A protein surface made largely of β-strands and loops poses an awkward chemical problem. Its exposed backbone needs hydrogen-bond partners and its nonpolar side chains need cover, yet charges of both signs lie among them, and these are costly to bury unpaired. The target here, a phage tail fiber protein from Paenibacillus or possibly one domain of it, offered just such a site.

Target sequence: MAALTNYAEARLLNYLFRTGNVYVALYKTNPSDSNTGEEVSGGSYARQLISFGDPTQIADKGTIKNSSDVVFPVATAEWGTIAYVGVTDAATGGNLLAYKAVTNPRAVLISDRVRFLSNEFSVEID

Starting minibinder: MFEKMINSRPFKSYEDAIKYLRKRFGNKARYTFESSEEDFEKYGYYEVPLYDDDDYYEISKYI

Every structure and binding outcome below was computed, and none was measured. The binder had 63 residues, so all higher residue numbers belong to the target. Its first two strands paired with the target's backbone between Arg113 and Ser122, while a helix, a loop and a later strand added contacts alongside. Each mutant was made from, and compared with, the best design so far, called the reference.

The first mutant carried I63Q at the binder's C-terminus, where Ile63 had made a backbone hydrogen bond to the target's Arg113. Against the reference, it was predicted to tie on affinity. Gln63 held no lasting contact, which suggested that this terminal bond contributed little. The starting design remained the reference.

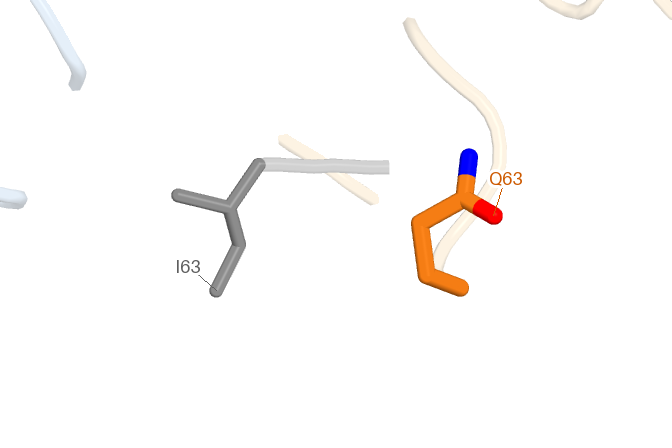
I63Q, with the old binder laid onto the new pose and no target residue near enough to draw; close-ups show old side chains in gray, new ones in orange and target residues in blue. Dashes in these pictures mark polar contacts in a single prediction; the discussion ignores those that don't recur across predictions.

N7L altered the binder's second strand, where Asn7 had hydrogen-bonded to Asp112 and the backbone of Ala107. With it introduced, the predicted verdict for binding was improvement. Leu7 gave up those bonds and settled against Arg106, Val108 and Val114, although the binder's Lys28 now sat near the like-charged Arg106. Covering nonpolar surface was probably worth more than polar bonds that water could also supply. This mutant became the reference.

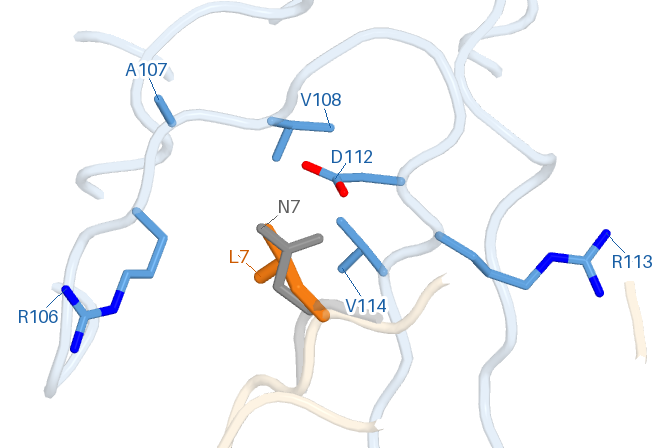
N7L beside target residues Arg106, Ala107, Val108, Asp112 and Val114.

E3Q, K4V, I6M and L7D came together. Glu3 had formed a salt bridge with Lys100, hydrogen-bonded to Thr103 and lain against Val102, Phe116 and Phe121. Lys4 and Ile6 had paired with the backbone of Glu120 and Arg115, and Leu7 had covered the valines. If these substitutions were made, the prediction ran, binding would be severely compromised. No reliable pose emerged. Neutralizing Glu3 and putting a carboxylate against valines were both plausible causes, but neither was isolated.

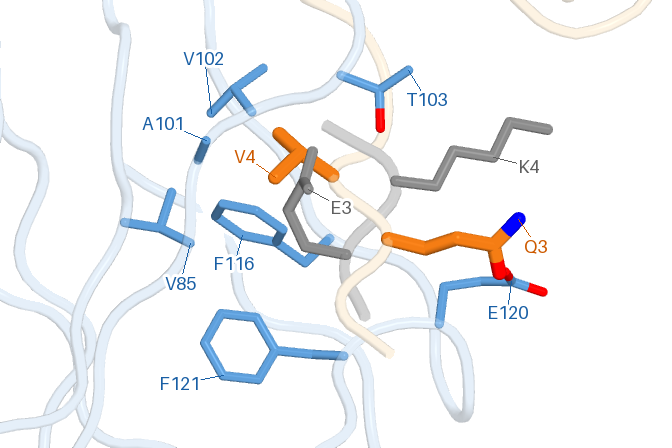
E3Q and K4V with the target's Val102, Thr103, Phe116, Glu120 and Phe121.

R9I replaced a second-strand arginine that had bridged to Asp112, hydrogen-bonded to the backbone of Ile110 and touched Ser111. The mutant was predicted to lose heavily on affinity. Ile9 kept only the contact with Ser111. Its hydrocarbon side chain could offer neither charge nor hydrogen bonds, which this polar target loop apparently needed.

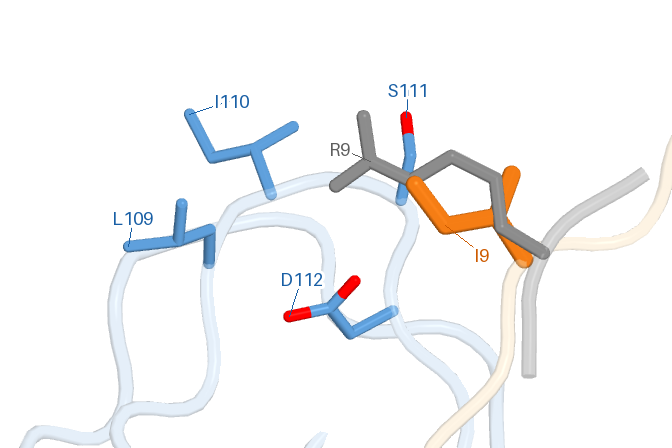
R9I at the target loop running from Leu109 to Asp112.

The next mutant combined M1L, I6Y and D54T. Met1 had rested on Ala98, Tyr99, Lys100, Phe121 and Val123, Ile6 had touched Leu117, and the backbone of Asp54 had bonded to Asn104. The computed verdict for binding was major impairment. Leu1 no longer reached Ala98, Tyr6 added a hydrogen bond to Glu120, and Thr54 kept the backbone bond. Elsewhere, the binder's Asp53 lost its salt bridge with Arg106. These mixed changes did not clearly explain so large a loss.

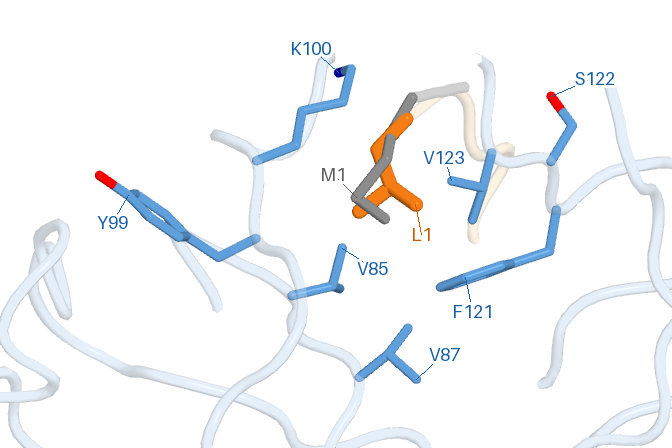
M1L among target residues Tyr99, Lys100, Phe121 and Val123.

K4E, L7N and D55E changed the lysine paired with Glu120, the leucine on the valines, and a loop aspartate that had bridged to Arg106. With these made, modelled binding was badly compromised. Glu55 preserved the bridge and Glu4 the backbone bond, but Asn7 left the valines for Ala107 and Asp112. That reversed the earlier gain, and placing an acid beside Glu120 may have added repulsion.

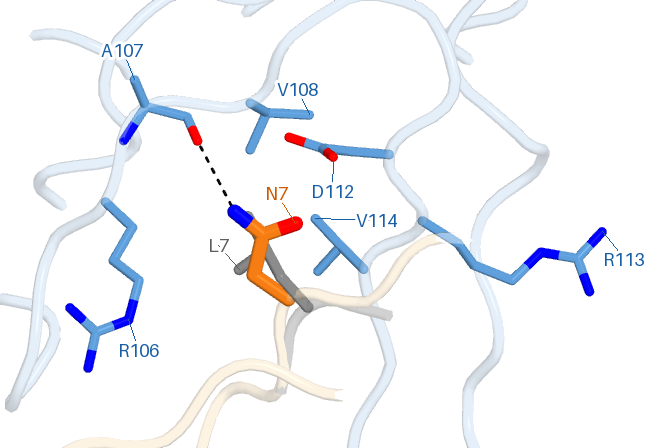
L7N with the target's Arg106, Ala107, Val108, Asp112 and Val114.

M5R, R24Y, D53P and E58R were spread across the interface. Met5 had nestled among Ile82, Val102, Val114 and Phe116, while Arg24, on the first helix, had bridged to Asp112. Asp53 and Glu58 had paired with Arg106 and Arg115, respectively. Against the reference, this mutant lost by a wide margin on predicted affinity, and the complex could not be modelled with confidence. Pushing a charge into a hydrophobic pocket while removing complementary charges elsewhere could account for that, though the blame could not be divided.

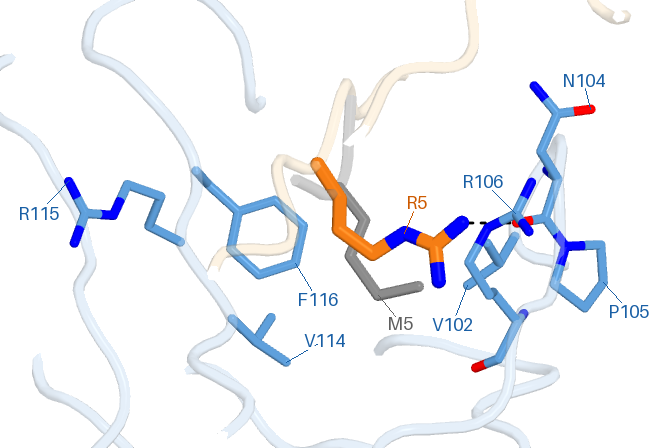
M5R near target residues Val102, Arg106, Val114 and Phe116.

L7W put a much larger side chain where leucine had touched Arg106, Val108 and Val114. The predicted verdict for binding was essentially no change. Trp7 lay against Arg106 and Ala107 and hydrogen-bonded to the latter's backbone, while the valine contacts and the Asp53 salt bridge disappeared. Its broad ring perhaps buried enough surface to compensate, suggesting that the position could accept more than one largely nonpolar shape. Leucine stayed in the reference.

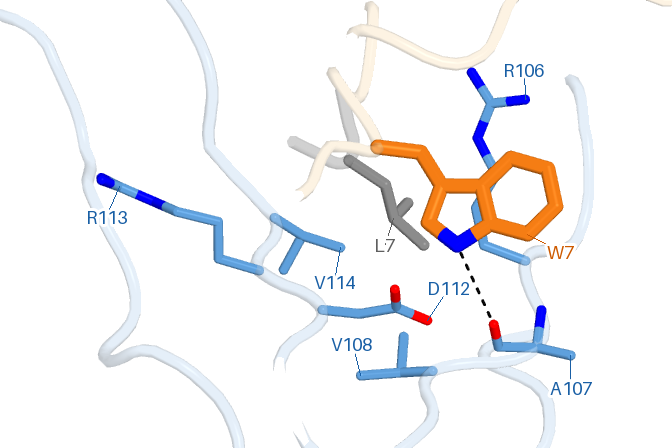
L7W alongside the target's Arg106, Ala107, Val108 and Val114.

E3D, K4R, L7K and Y57H altered the glutamate reaching Lys100 and Thr103, the lysine paired with Glu120, the leucine on the valines, and a tyrosine bonded to Asp112. If they were made, binding was expected to be compromised. The shorter Asp3 kept Lys100 but lost Thr103, Val102 and Phe121. Arg4 gained a salt bridge to Glu120, and Lys7 gained one to Asp112 while sitting near the positive Arg106. His57 and the binder's Arg24 both lost hold of Asp112. The new bridges apparently did not repay the losses.

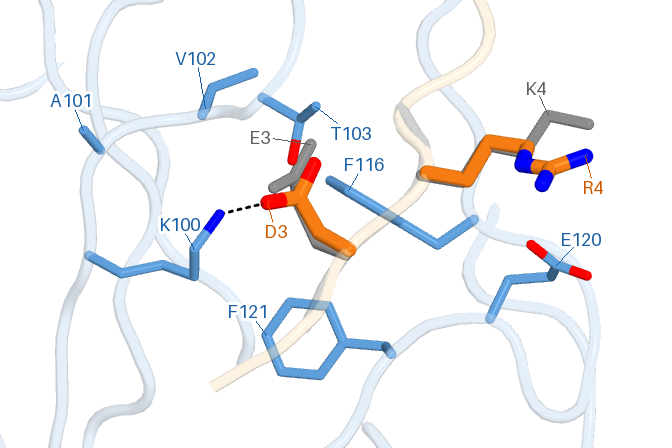
E3D and K4R with target residues Lys100, Thr103, Phe116, Glu120 and Phe121.

K4E, R9Y and E58Q replaced charged residues that had met Glu120, Asp112 and Arg115, respectively. The mutant was predicted to lose heavily on affinity, and no dependable placement on the target was found. Removing Arg9 had already been costly by itself and was a likely contributor, but the other substitutions could not be judged separately.

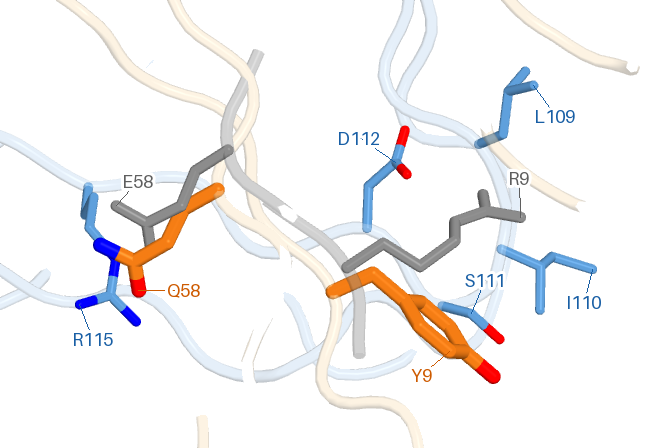
R9Y and E58Q near the target's Ile110, Ser111, Asp112 and Arg115.

K4S shortened a first-strand residue whose only steady contact had been a backbone hydrogen bond with Glu120. With it introduced, the computed verdict for binding was impairment. Ser4 kept that bond, so the contacts did not explain the decline. A positive charge near Glu120 may have helped even without a persistent salt bridge.

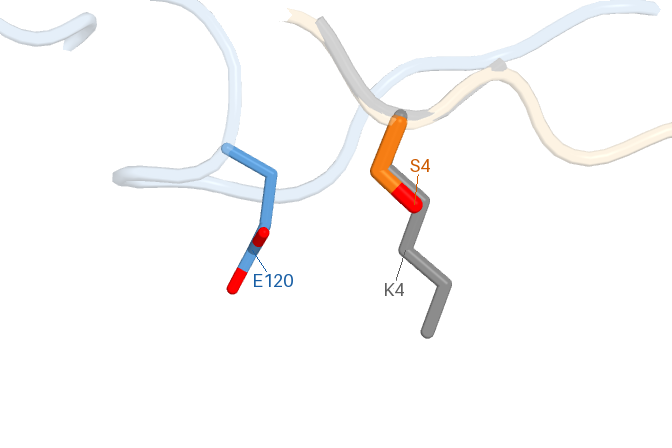
K4S opposite the target's Glu120.

F2Y, K4R, E47R and E58Q followed. Phe2 had leaned on Glu120 and paired with the backbone of Ser122, and Lys4 had paired with that of Glu120. Glu47 had grazed Arg115, with which Glu58 had formed a salt bridge. With these made, the modelled binding was improved. Tyr2 added a hydrogen bond to Glu120, Arg4 added a salt bridge to it, and Arg47 lay against Leu117. Gln58 gave up its bridge and Leu7 slipped off Val108, but Ser8 now hydrogen-bonded to Arg115. Fuller engagement of Glu120 was a reasonable explanation, although no substitution could claim sole credit. All four entered the new reference.

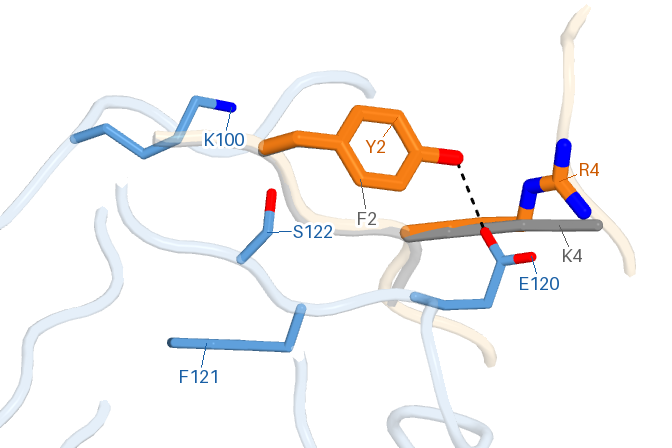
F2Y and K4R beside target residues Lys100, Glu120, Phe121 and Ser122.

E3D, R9E, R47L and L50A changed the partners of Lys100, Asp112 and Leu117, along with a loop leucine that had only brushed Arg106. Against the new reference, the mutant lost greatly on predicted affinity and yielded no trustworthy pose. Glu9 would have faced Asp112 with a like charge, and Asp3 had earlier shown too short a reach. Either or both might have contributed.

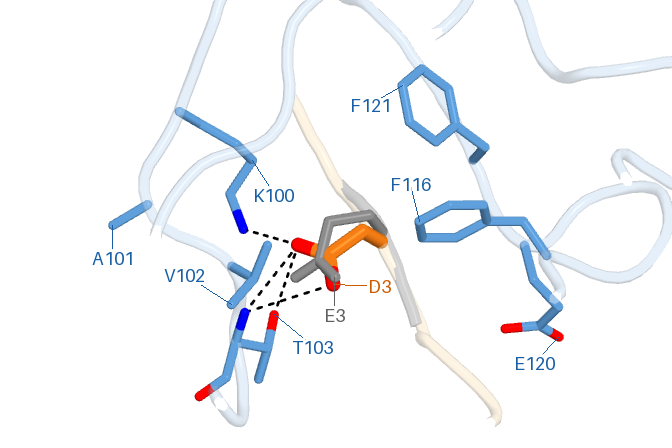
E3D with the target's Lys100, Val102, Thr103, Phe116 and Phe121.

R9S put a small polar residue in place of the arginine that had gripped Ile110, Ser111 and Asp112. The predicted verdict for binding was impairment. Ser9 hydrogen-bonded to Asp112 and the backbone of Ser111, but the salt bridge and the bond to Ile110 were gone. The loss was milder than with isoleucine, albeit against a different reference. Polarity therefore seemed to replace part of what arginine offered, with its charge and reach supplying the rest.

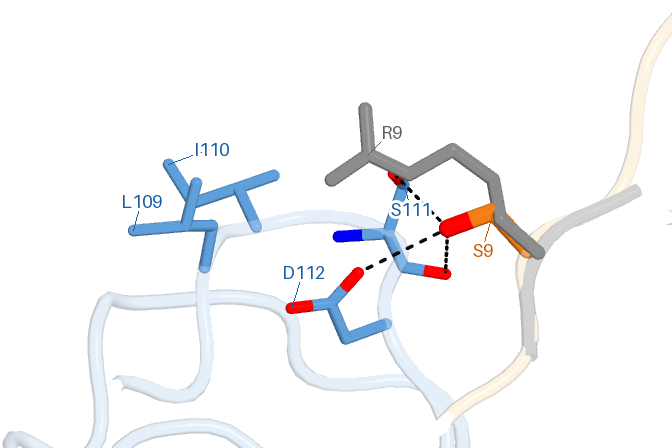
R9S next to target residues Ile110, Ser111 and Asp112.

L7Q, S8Y, L50D and D53L were combined. Leu7 had touched Arg106 and Val114, Ser8 had bonded to Arg113 and Arg115, Leu50 had skimmed Arg106, and Asp53 had bridged to it. If these were made, binding was expected to be severely compromised. Asp50 took over the bridge that Leu53 could not form, and Tyr8 kept its hydrogen bonds. Gln7, however, traded Val114 for Val108 and the Ala107 backbone, while the binder's Arg24 lost Ala107 and Leu109. A polar residue at position 7 was again a suspect, though only one of several.

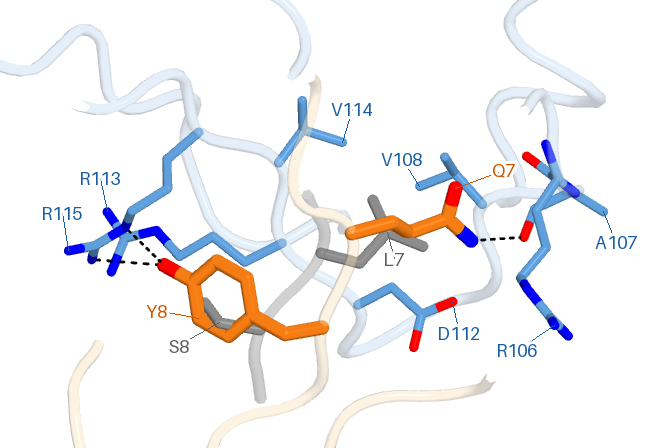
L7Q and S8Y with the target's Arg106, Val108, Arg113, Val114 and Arg115.

E34K in the second helix, D52G in a loop and S60D in the fourth strand all changed residues that had made no sustained target contact. The mutant was predicted to win on affinity. Lys34 and Gly52 still made none, but Asp60 formed a salt bridge with Arg115, and the binder's Asp55 gained a hydrogen bond to Asn104. Restoring an acidic partner for Arg115 was the most direct explanation, though indirect effects of the other two could not be excluded. All three were carried into the reference.

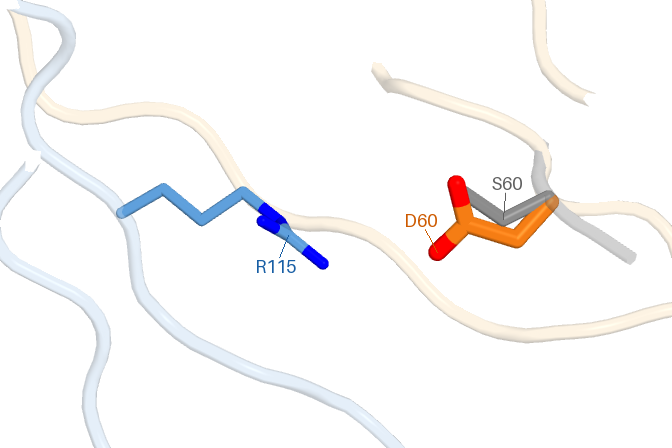
S60D beside the target's Arg115.

E3N, R4H and D54N replaced the residues bridging to Lys100 and Glu120, and an aspartate that had only glanced Asn104. With them introduced, the computed verdict for binding was impairment. Asn3 found Val85 and the backbone of Ala101, His4 kept only its backbone bond, and Asn54 remained peripheral. The loss of both first-strand salt bridges probably outweighed the new contacts, and the reference stood.

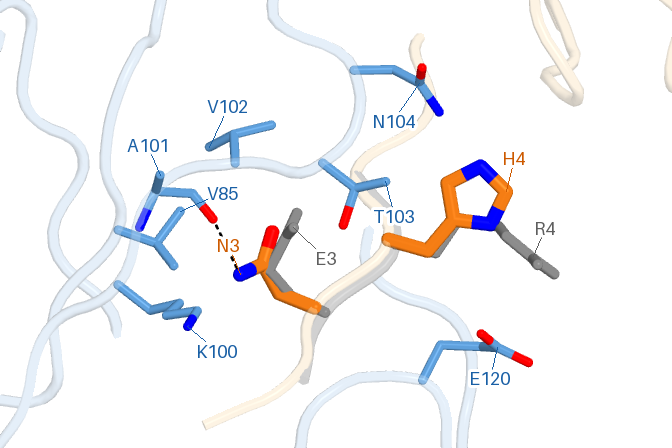
E3N and R4H among target residues Val85, Lys100, Ala101, Thr103 and Glu120.

The best design overall thus carried F2Y, K4R, N7L, E34K, E47R, D52G, E58Q and S60D. It was predicted to bind far better than the starting design, with a confidently modelled interface.

Final minibinder: MYERMILSRPFKSYEDAIKYLRKRFGNKARYTFKSSEEDFEKYGYYRVPLYGDDDYYQIDKYI

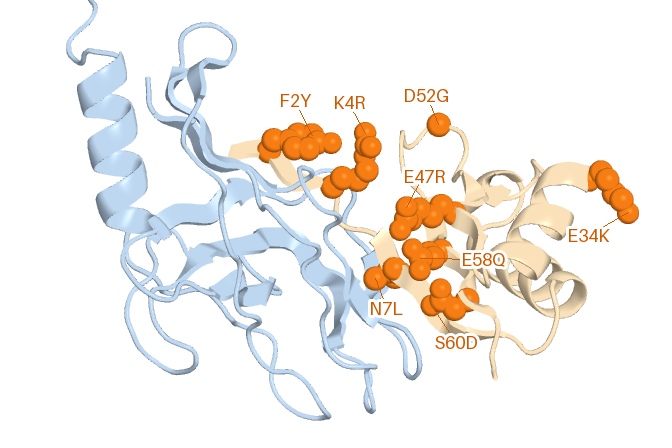
The whole final complex, with the target in pale blue, the binder in pale orange and side chains that differ from the start as orange spheres.

For this target, the predictions favored a binder whose positions 2, 4, 6 and 8 paired with the backbone of Ser122, Glu120, Arg115 and Arg113. Between them, they favored nonpolar cover: leucine at position 7 against Val114 and Arg106, with tryptophan tolerated. Met1 near Phe121 and Met5 in the pocket by Phe116 were retained, though neither was tested alone.

Around that core, the predictions favored complementary charges with enough reach. The clearest evidence supported arginine at position 9 for Asp112 and a basic residue at position 4 near Glu120. Combined substitutions gave less direct support to Tyr2 for Glu120, Glu3 for Lys100 and Thr103, Arg24 and Tyr57 for Asp112, Asp53 and Asp55 for Arg106, and Asp60 for Arg115. The changes to avoid, on these predictions, were replacing Arg9, shortening or neutralizing Glu3, removing the positive charge at position 4, and putting small polar or charged side chains where Leu7 sat or a charge in place of Met5.